# Side-chain changes in a minibinder for a Nocardia DUF397 protein

An exposed strand edge offers a binder backbone hydrogen bonds, but almost any strand can supply those. Recognition also depends on side chains that cover the oily groups nearby without cutting charged groups off from water. That was the problem posed by this site on a DUF397 domain-containing protein from an unclassified Nocardia. All structures and binding effects described here were computed, and none was measured.

Target sequence, possibly one domain of the protein: MDTNSENAIDLAALTWRKSVHSNPSGNCLEVAELPGGGIALRNGRYPAAFITATRGERDAFLAGVKDGEFDAQ

Starting minibinder, 93 residues: SKKRQLRILRFGPRKNPKSGNLDINLRFITSDGKEGTALLIRDAKTGKVTLDAKDNPEVQAAFDKALAKMKVEKYSIIDILFLLIDIKAELNN

Backbone model:
Amino acid sequence: MDTNSENAIDLAALTWRKSVHSNPSGNCLEVAELPGGGIALRNGRYPAAFITATRGERDAFLAGVKDGEFDAQ
Amino acid sequence: SKKRQLRILRFGPRKNPKSGNLDINLRFITSDGKEGTALLIRDAKTGKVTLDAKDNPEVQAAFDKALAKMKVEKYSIIDILFLLIDIKAELNN
Repeated sequence: MDTNSENAIDLAALTWRKSVHSNPSGNCLEVAELPGGGIALRNGRYPAAFITATRGERDAFLAGVKDGEFDAQ
Repeated sequence: SKKRQLRILRFGPRKNPKSGNLDINLRFITSDGKEGTALLIRDAKTGKVTLDAKDNPEVQAAFDKALAKMKVEKYSIIDILFLLIDIKAELNN
């Protein structure tokens, strides 16, 4: 059974992608797919720290972004 | 004794259908293997964020530090992702 705990994640094996909408002066969101279909997210300026979402959380997050569900105004 | 460290930060954002706020459940595991949760809320009208770290005052302190560094008045979902990553970084220092 594949676990997605941080202790089980081989960071060297992840392929990180930058967002093309990164802030030019600093923080750059990078995203990697996890083996179980989830995602990892990091700030490219501080690549040692990352957060994760399961596949289900990723799918719900992406759908909400596309629908404007998470817009503040 | 036990050293508390946020080793894993997982998030699940959901819109609260009653308030319209964005509720983000955080799940983490300390270095001693115990699970914890926190609730981050973005106010639908103001865009400001608050955190209820429950029994985890070190997570609350990391949030306060990260919030002060970001200097954001209305949080987009992308701003919140960077905030969460910064909280993780503050705890892993």

In the starting model, the binder's first strand paired with target T52 through the backbones of L9 and F11, while binder R10 formed a salt bridge with target E57. The binder's second helix laid I77, L81, F82, L84 and I85 against a largely nonpolar surface that included target L29, L41, I51, F61 and F70. Each round altered the best design so far, called the parent, and was compared with it.

## Round 1: I85T

The I85T variant was predicted to bind far less tightly than the parent. Binder I85, on the second helix, had rested against target R42 and I51, and with threonine there no reliable complex emerged. Threonine keeps the branched shape but is shorter and carries a hydroxyl, probably a poor exchange against a hydrocarbon surface.

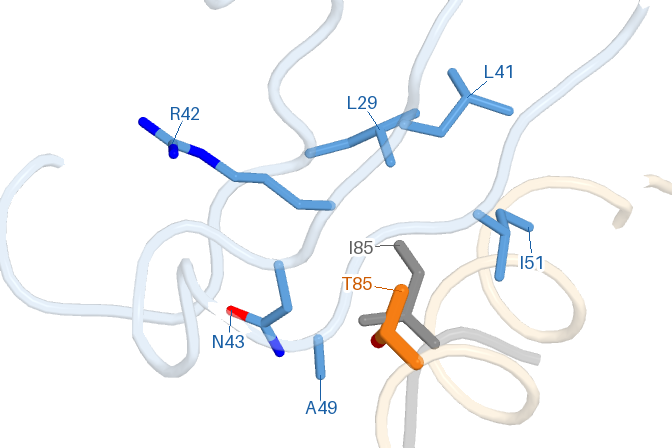
I85T near target L41, R42 and I51, with the old side chain gray, the new one orange and target residues blue, as in all close-ups. The close-ups each come from a single predicted structure, whose polar contacts are dashed; some don't hold up in repeat predictions, and the text doesn't count them.

## Round 2: R10E/L22N

Applied to this binder, R10E/L22N was predicted to be strongly detrimental. Binder R10 had lain across target T52 and T54 and paired with E57, while L22, on the second strand, had touched target F70. The variant could not be placed with confidence. Either like-charge repulsion at E57 or a polar amide beside the F70 ring could have been responsible.

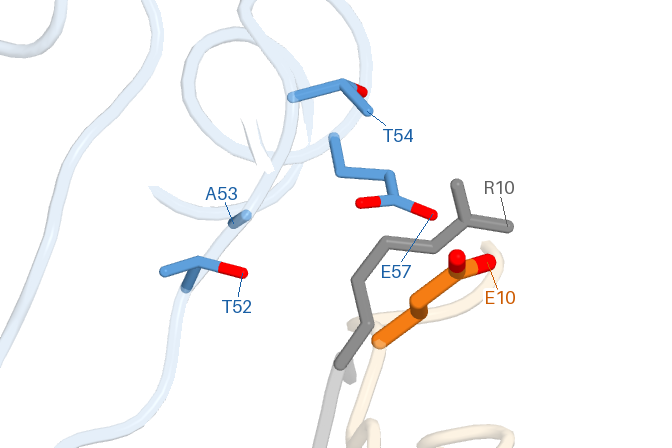
R10E beside target T52, T54 and E57.

## Round 3: L22M/R42I

L22M/R42I was flagged as probably looser than the parent. Binder R42, on the third strand, had hydrogen-bonded to the backbone of target F70 and touched A72; isoleucine made no lasting contact. M22 met target E69 in place of F70. The binder shifted, and although K88 gained target I51, L9 and F11 lost it, and L9 lost its pairing with T52. The cost may therefore have arisen partly away from the substitutions.

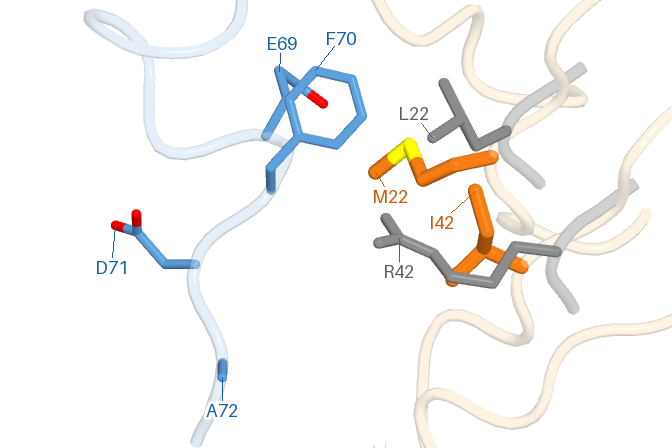
R42I and L22M near target E69, F70, D71 and A72.

## Round 4: F11I

With F11I, computed binding fell far below the parent's. The binder's phenylalanine had contacted target L41, I51, T52 and A53, and its replacement left no convincing binding arrangement. Isoleucine is also hydrophobic and well suited to strands, so the ring's reach and flat shape probably mattered.

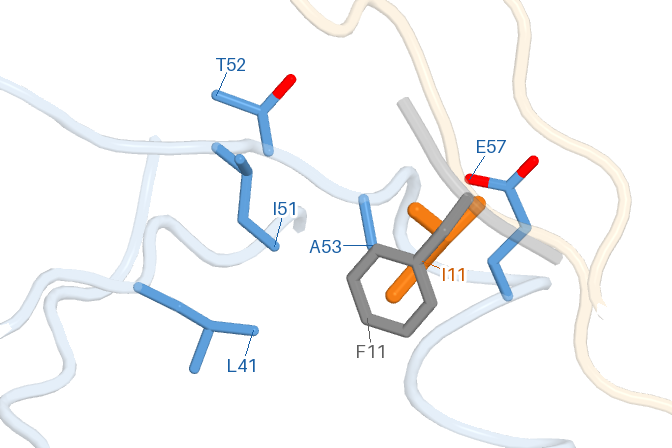
F11I among target L41, I51, T52 and A53.

## Round 5: L9N/F11V/G47K/L81I

The combination L9N/F11V/G47K/L81I was predicted to harm binding. In a shifted complex, binder N9 only grazed target E57, and V11 moved to F61; neither retained the pairing with T52. Binder I81 exchanged target L41 for L29 and F61, while K47, on the fourth strand, brushed A72. The binder's K15, L22 and R42 also lost contacts with target E69 and F70. The new packing apparently did not repay these losses.

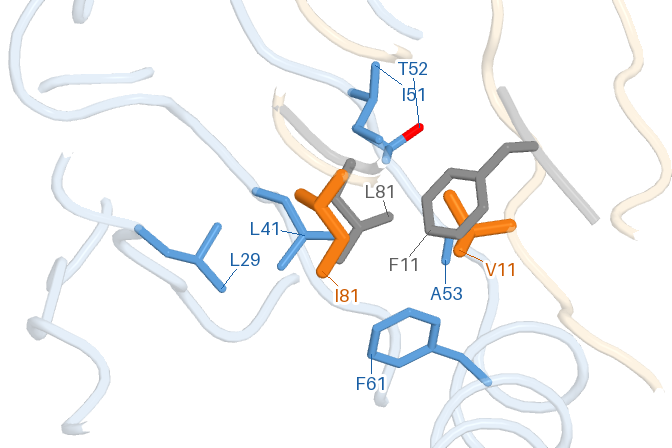
F11V and L81I near target L29, L41, I51 and F61.

## Round 6: L84F/A89L

L84F/A89L was flagged as probably much looser than the parent. On the binder's second helix, L84 had leaned on target I51 and A89 had just reached A49. No dependable complex was found after both were enlarged. Crowding was a plausible cause, though it could not be assigned to either substitution.

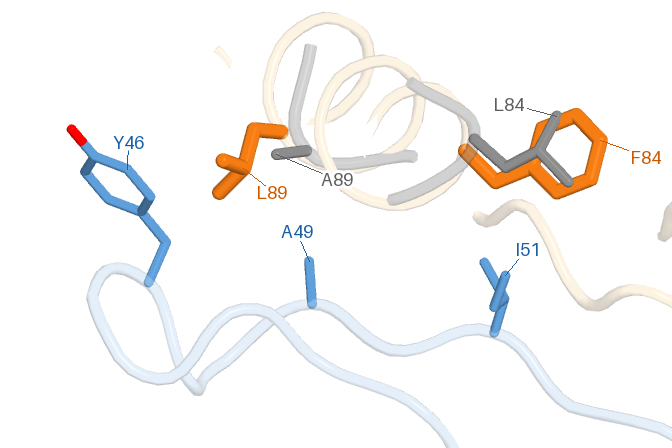
A89L and L84F near target Y46, A49 and I51, with the variant laid onto the parent's pose.

## Round 7: K3H/R42N

The K3H/R42N variant was predicted to bind more tightly and became the parent. Binder position 3, in a loop, had no persistent target contact before or after, and N42 gave up arginine's contacts with target F70 and A72. Binder F11 gained target F61 but lost its backbone bond to T52, and K88 lost its bond to the backbone of target F50. These contacts did not explain the improvement.

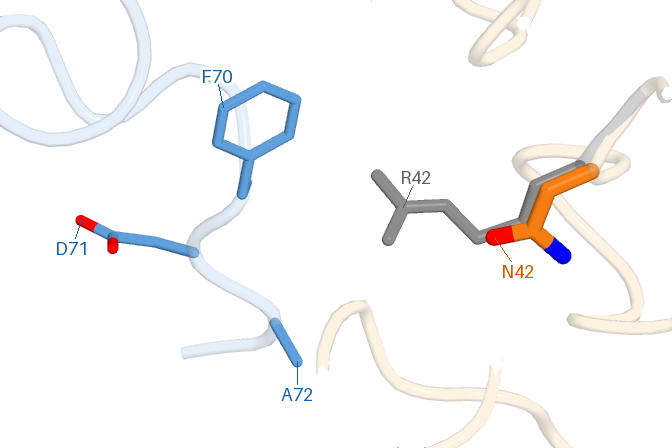
R42N near target F70, D71 and A72.

## Round 8: F82Q

In the calculations, F82Q was severely detrimental to binding. Binder F82 had extended from the second helix onto target N27, C28, L29 and N43, and the glutamine variant had no trustworthy placement. Although this patch includes amides, a flexible polar side chain seemed a poor substitute for a broad ring covering it.

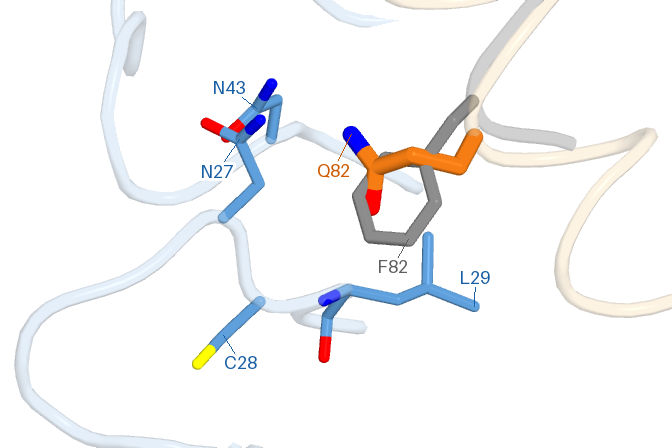
F82Q against target N27, C28, L29 and N43.

## Round 9: P13T

P13T was flagged as probably indistinguishable from the parent and was not kept. Binder P13, on the first strand, had no stable target contact in this parent, whereas threonine reached target F61. The binder moved, restoring R10's contacts with target T54 and E57 and F11's pairing with T52, while I8 lost target I51. The recovered contacts brought no clear net gain.

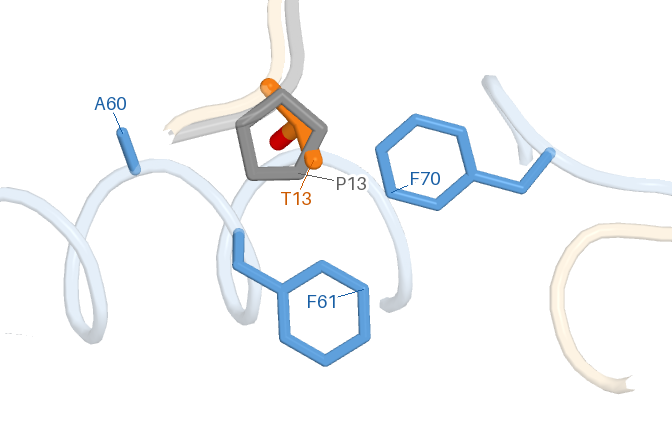
P13T near target A60, F61 and F70.

## Round 10: Q5R/R7A/F82Q/N93Q

Predicted binding of Q5R/R7A/F82Q/N93Q was far weaker than the parent's, with no credible complex. Binder Q5 had skimmed target N7, binder R7 had touched target N4, and the terminal N93 had made no regular contact. F82Q again removed the ring from the patch around target L29. It had been very costly alone, and the added substitutions did not rescue it.

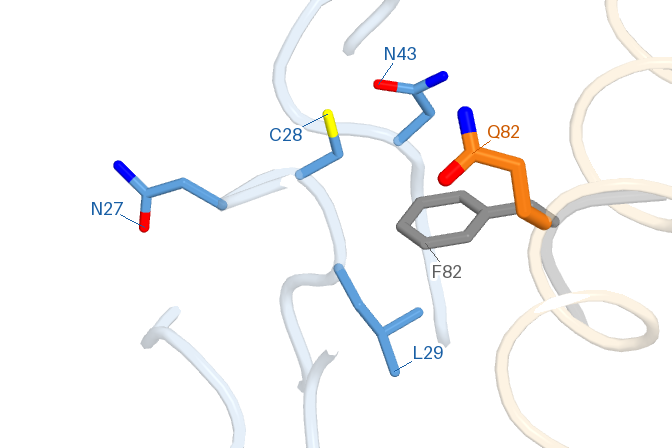
F82Q beside target N27, C28, L29 and N43.

## Round 11: F11H/G12Y

Applied to the parent, F11H/G12Y was expected to be very damaging. Binder F11 had been resting on target F61, but neither H11 nor the neighbouring Y12 held a target contact. Histidine's smaller, more polar ring may have suited this surface poorly, or the bulk replacing glycine may have disturbed the strand.

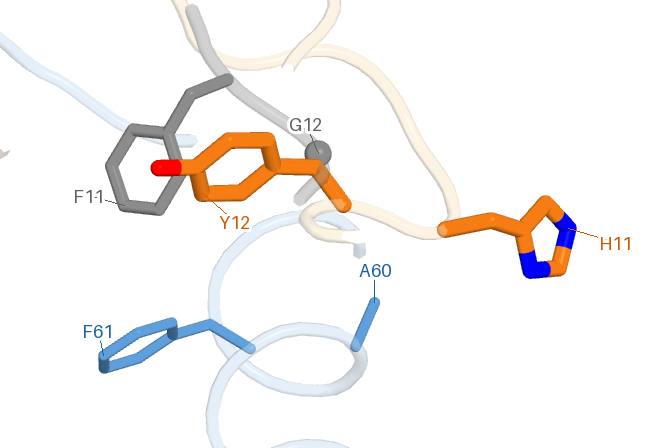
F11H and G12Y near target A60 and F61, with the old binder laid onto the new pose.

## Round 12: P13A

P13A was flagged as probably tighter and was carried forward. Alanine touched target F70, and the binder shifted so that R10 regained target T54 and E57, and F11 paired with T52 again. Binder I8 lost target I51, and F11 lost F61. Removing proline frees a backbone NH and relaxes a strand, but threonine had restored the same pairing without benefit. Alanine's small nonpolar side chain may have made the difference.

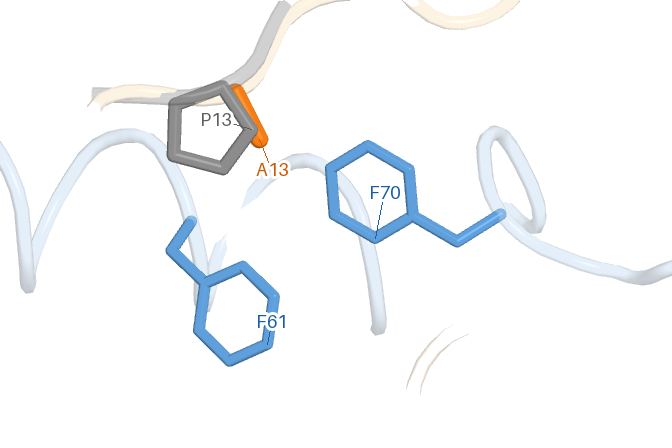
P13A near target F61 and F70.

## Round 13: R10H/F11Y/K74M/F82I

The R10H/F11Y/K74M/F82I variant was computed to bind much less tightly, and its position on the target was unresolved. It replaced the binder arginine paired with target E57, added a hydroxyl to the ring beside target L41 and I51, and removed the ring covering target N27 and L29. Binder K74, in a loop, had no regular target contact. With several interface positions changed, the loss had no single identifiable cause.

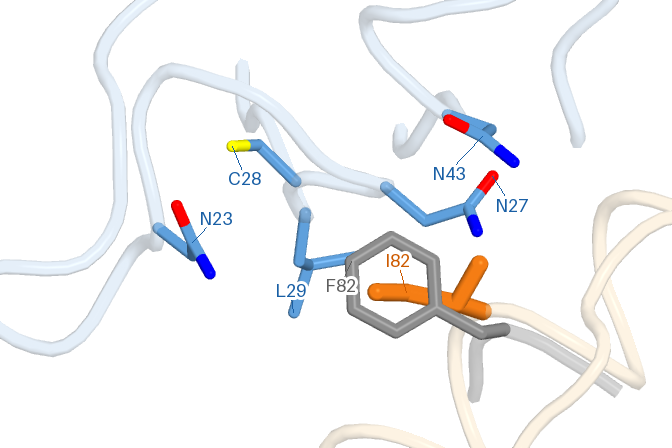
F82I near target N23, N27, C28, L29 and N43.

## Round 14: A13E/K15L

The predicted effect of A13E/K15L was strongly unfavorable. Binder A13 had contacted target F70, and K15 had lain against E69. Afterwards E13 only grazed E69 and L15 held nothing. As the binder moved, I8 and F11 picked up target I51 and F61, but L9 lost I51 and its T52 pairing, and R10 lost T54. Adding an acid and removing a base probably suited this acidic stretch of the target poorly.

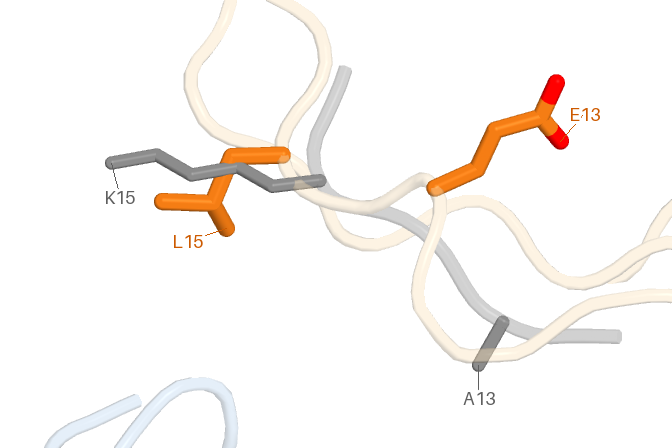
A13E and K15L, with the old binder laid onto the new pose and no target residue close enough to draw.

## Round 15: L9M/L22V/N42R/K88R

L9M/L22V/N42R/K88R was flagged as probably tighter and became the parent. Binder M9 kept target I51 and the T52 pairing, and V22 kept F70. The restored binder R42 hydrogen-bonded to the backbones of target F70 and D71, while R88 traded lysine's bond to F50 for light contact with A49, F50 and I51. Binder F11 and L81 both gained target F61. Better nonpolar packing and arginine's hydrogen bonds may both have contributed.

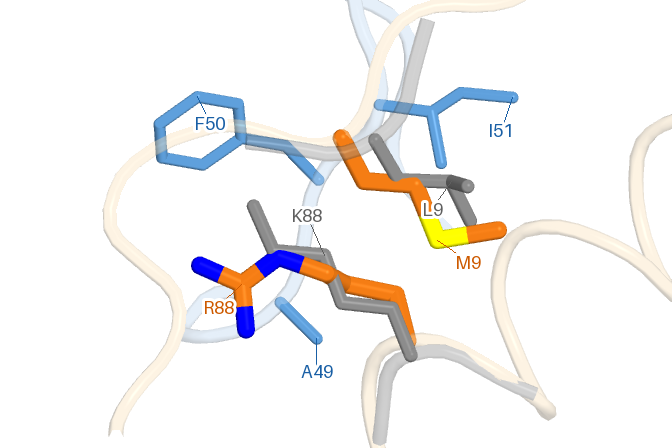
L9M and K88R near target A49, F50 and I51.

## Round 16: I78V

The I78V variant was predicted to bind about as tightly as the parent, which was retained. Neither side chain at this second-helix position made sustained contact with the target, so trimming a carbon plausibly mattered little. Elsewhere, binder R10 shifted some of its packing from target T52 to E57.

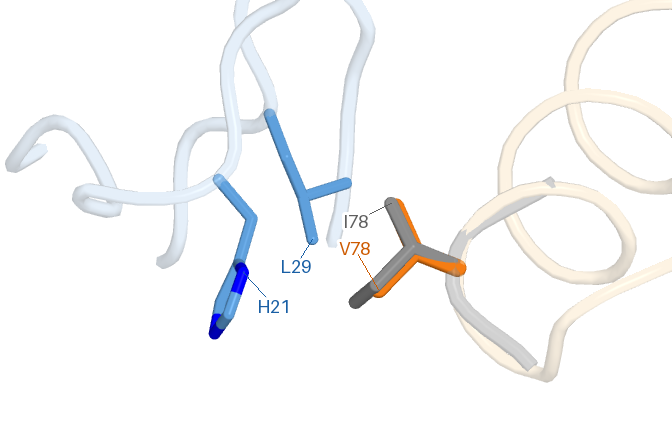
I78V near target H21 and L29.

## Round 17: R7Q/R10K/F82Y/A89S

Taken together, R7Q/R10K/F82Y/A89S was predicted to be detrimental. Binder Q7 lost arginine's hydrogen bond to the backbone of target N7. Binder K10 kept only target T52, giving up T54 and the salt bridges with E6 and E57. Binder Y82 lost target C28 but hydrogen-bonded to the L29 backbone, S89 grazed A49 as alanine had, and R88 gained a bond to F50. The lost arginine contacts offered a likely, though unisolated, explanation.

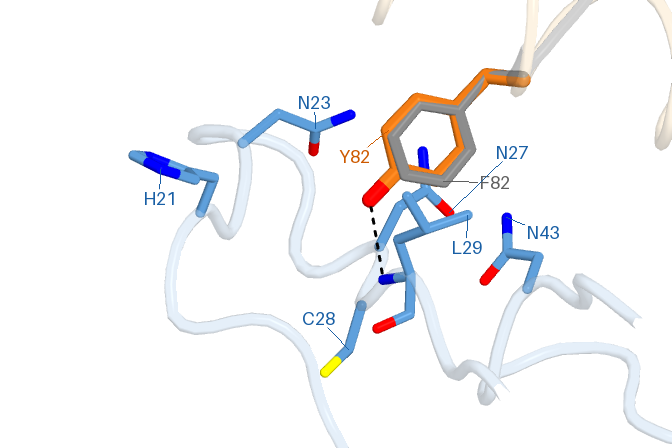
F82Y among target N23, N27, C28, L29 and N43.

## Round 18: V22L/R88K

V22L/R88K was flagged as probably on a par with the parent and was not adopted. Binder L22 contacted target F70 as valine had, and K88 recovered its hydrogen bond to the F50 backbone. Binder R42 gained target A72, and R10 moved some packing from T52 to E57. Since this reversed half of round 15 at no clear cost, that gain more likely came from L9M, N42R or both.

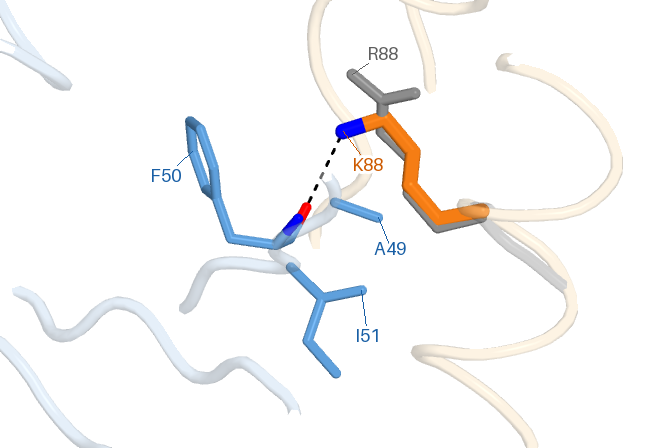
R88K near target A49, F50 and I51.

## Round 19: M9R/A44I

Modelled binding of M9R/A44I was far weaker than the parent's, and no convincing complex formed. Binder M9 had covered target I51 while pairing with T52, and A44, in a loop, had brushed target Q73. A charge against I51 or extra bulk near the target's terminus could each have interfered.

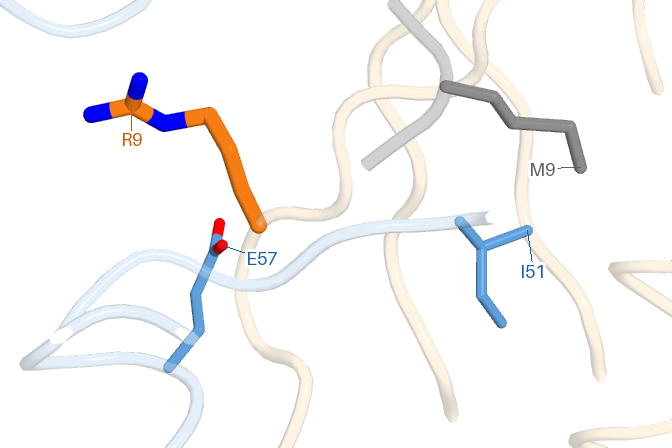
M9R near target I51 and E57, with the variant laid onto the parent's pose.

## The final design

The round 15 design was the best overall, with a confidently modelled interface and predicted binding far better than the start. It carried K3H, L9M, P13A, L22V and K88R, with position 42 returned to arginine.

Final sequence: SKHRQLRIMRFGARKNPKSGNVDINLRFITSDGKEGTALLIRDAKTGKVTLDAKDNPEVQAAFDKALAKMKVEKYSIIDILFLLIDIRAELNN

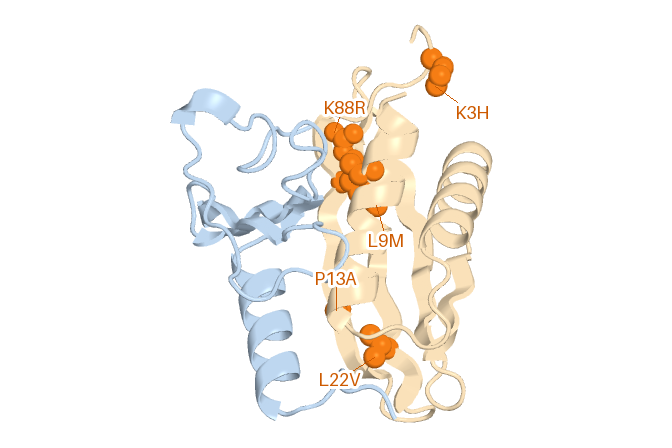
The whole final complex, with the target pale blue, the binder pale orange and side chains that differ from the start shown as orange spheres.

## What the predictions favor at this site

The predictions favored a strand paired with target T52, flanked by well-fitted nonpolar side chains. Single substitutions gave the clearest evidence: phenylalanine at binder position 11 against target L41 and I51, phenylalanine at 82 over target N27, C28, L29 and N43, isoleucine at 85 against target R42 and I51, and alanine at 13 beside target F70. Binder I77, L81 and L84 completed the nonpolar face, with leucine or methionine at 9 and leucine or valine at 22.

Around that face, the models favored positive charge: arginine at binder position 10 for target E6 and E57, and lysine at 15 near target E69. These preferences rested on combined substitutions and were less certain. Binder R42 could reach the backbones of target F70 and D71, though an improved design had also lacked it. Lysine and arginine both appeared acceptable at binder position 88, as did isoleucine and valine at 78.

The clearest changes to avoid were removing the ring at binder position 11 or 82 and placing a small polar residue at 85. Acids at 10 or 13, polar or charged residues at 9, and added bulk at 84 and 89 were also suspect, although each was tested only alongside other changes.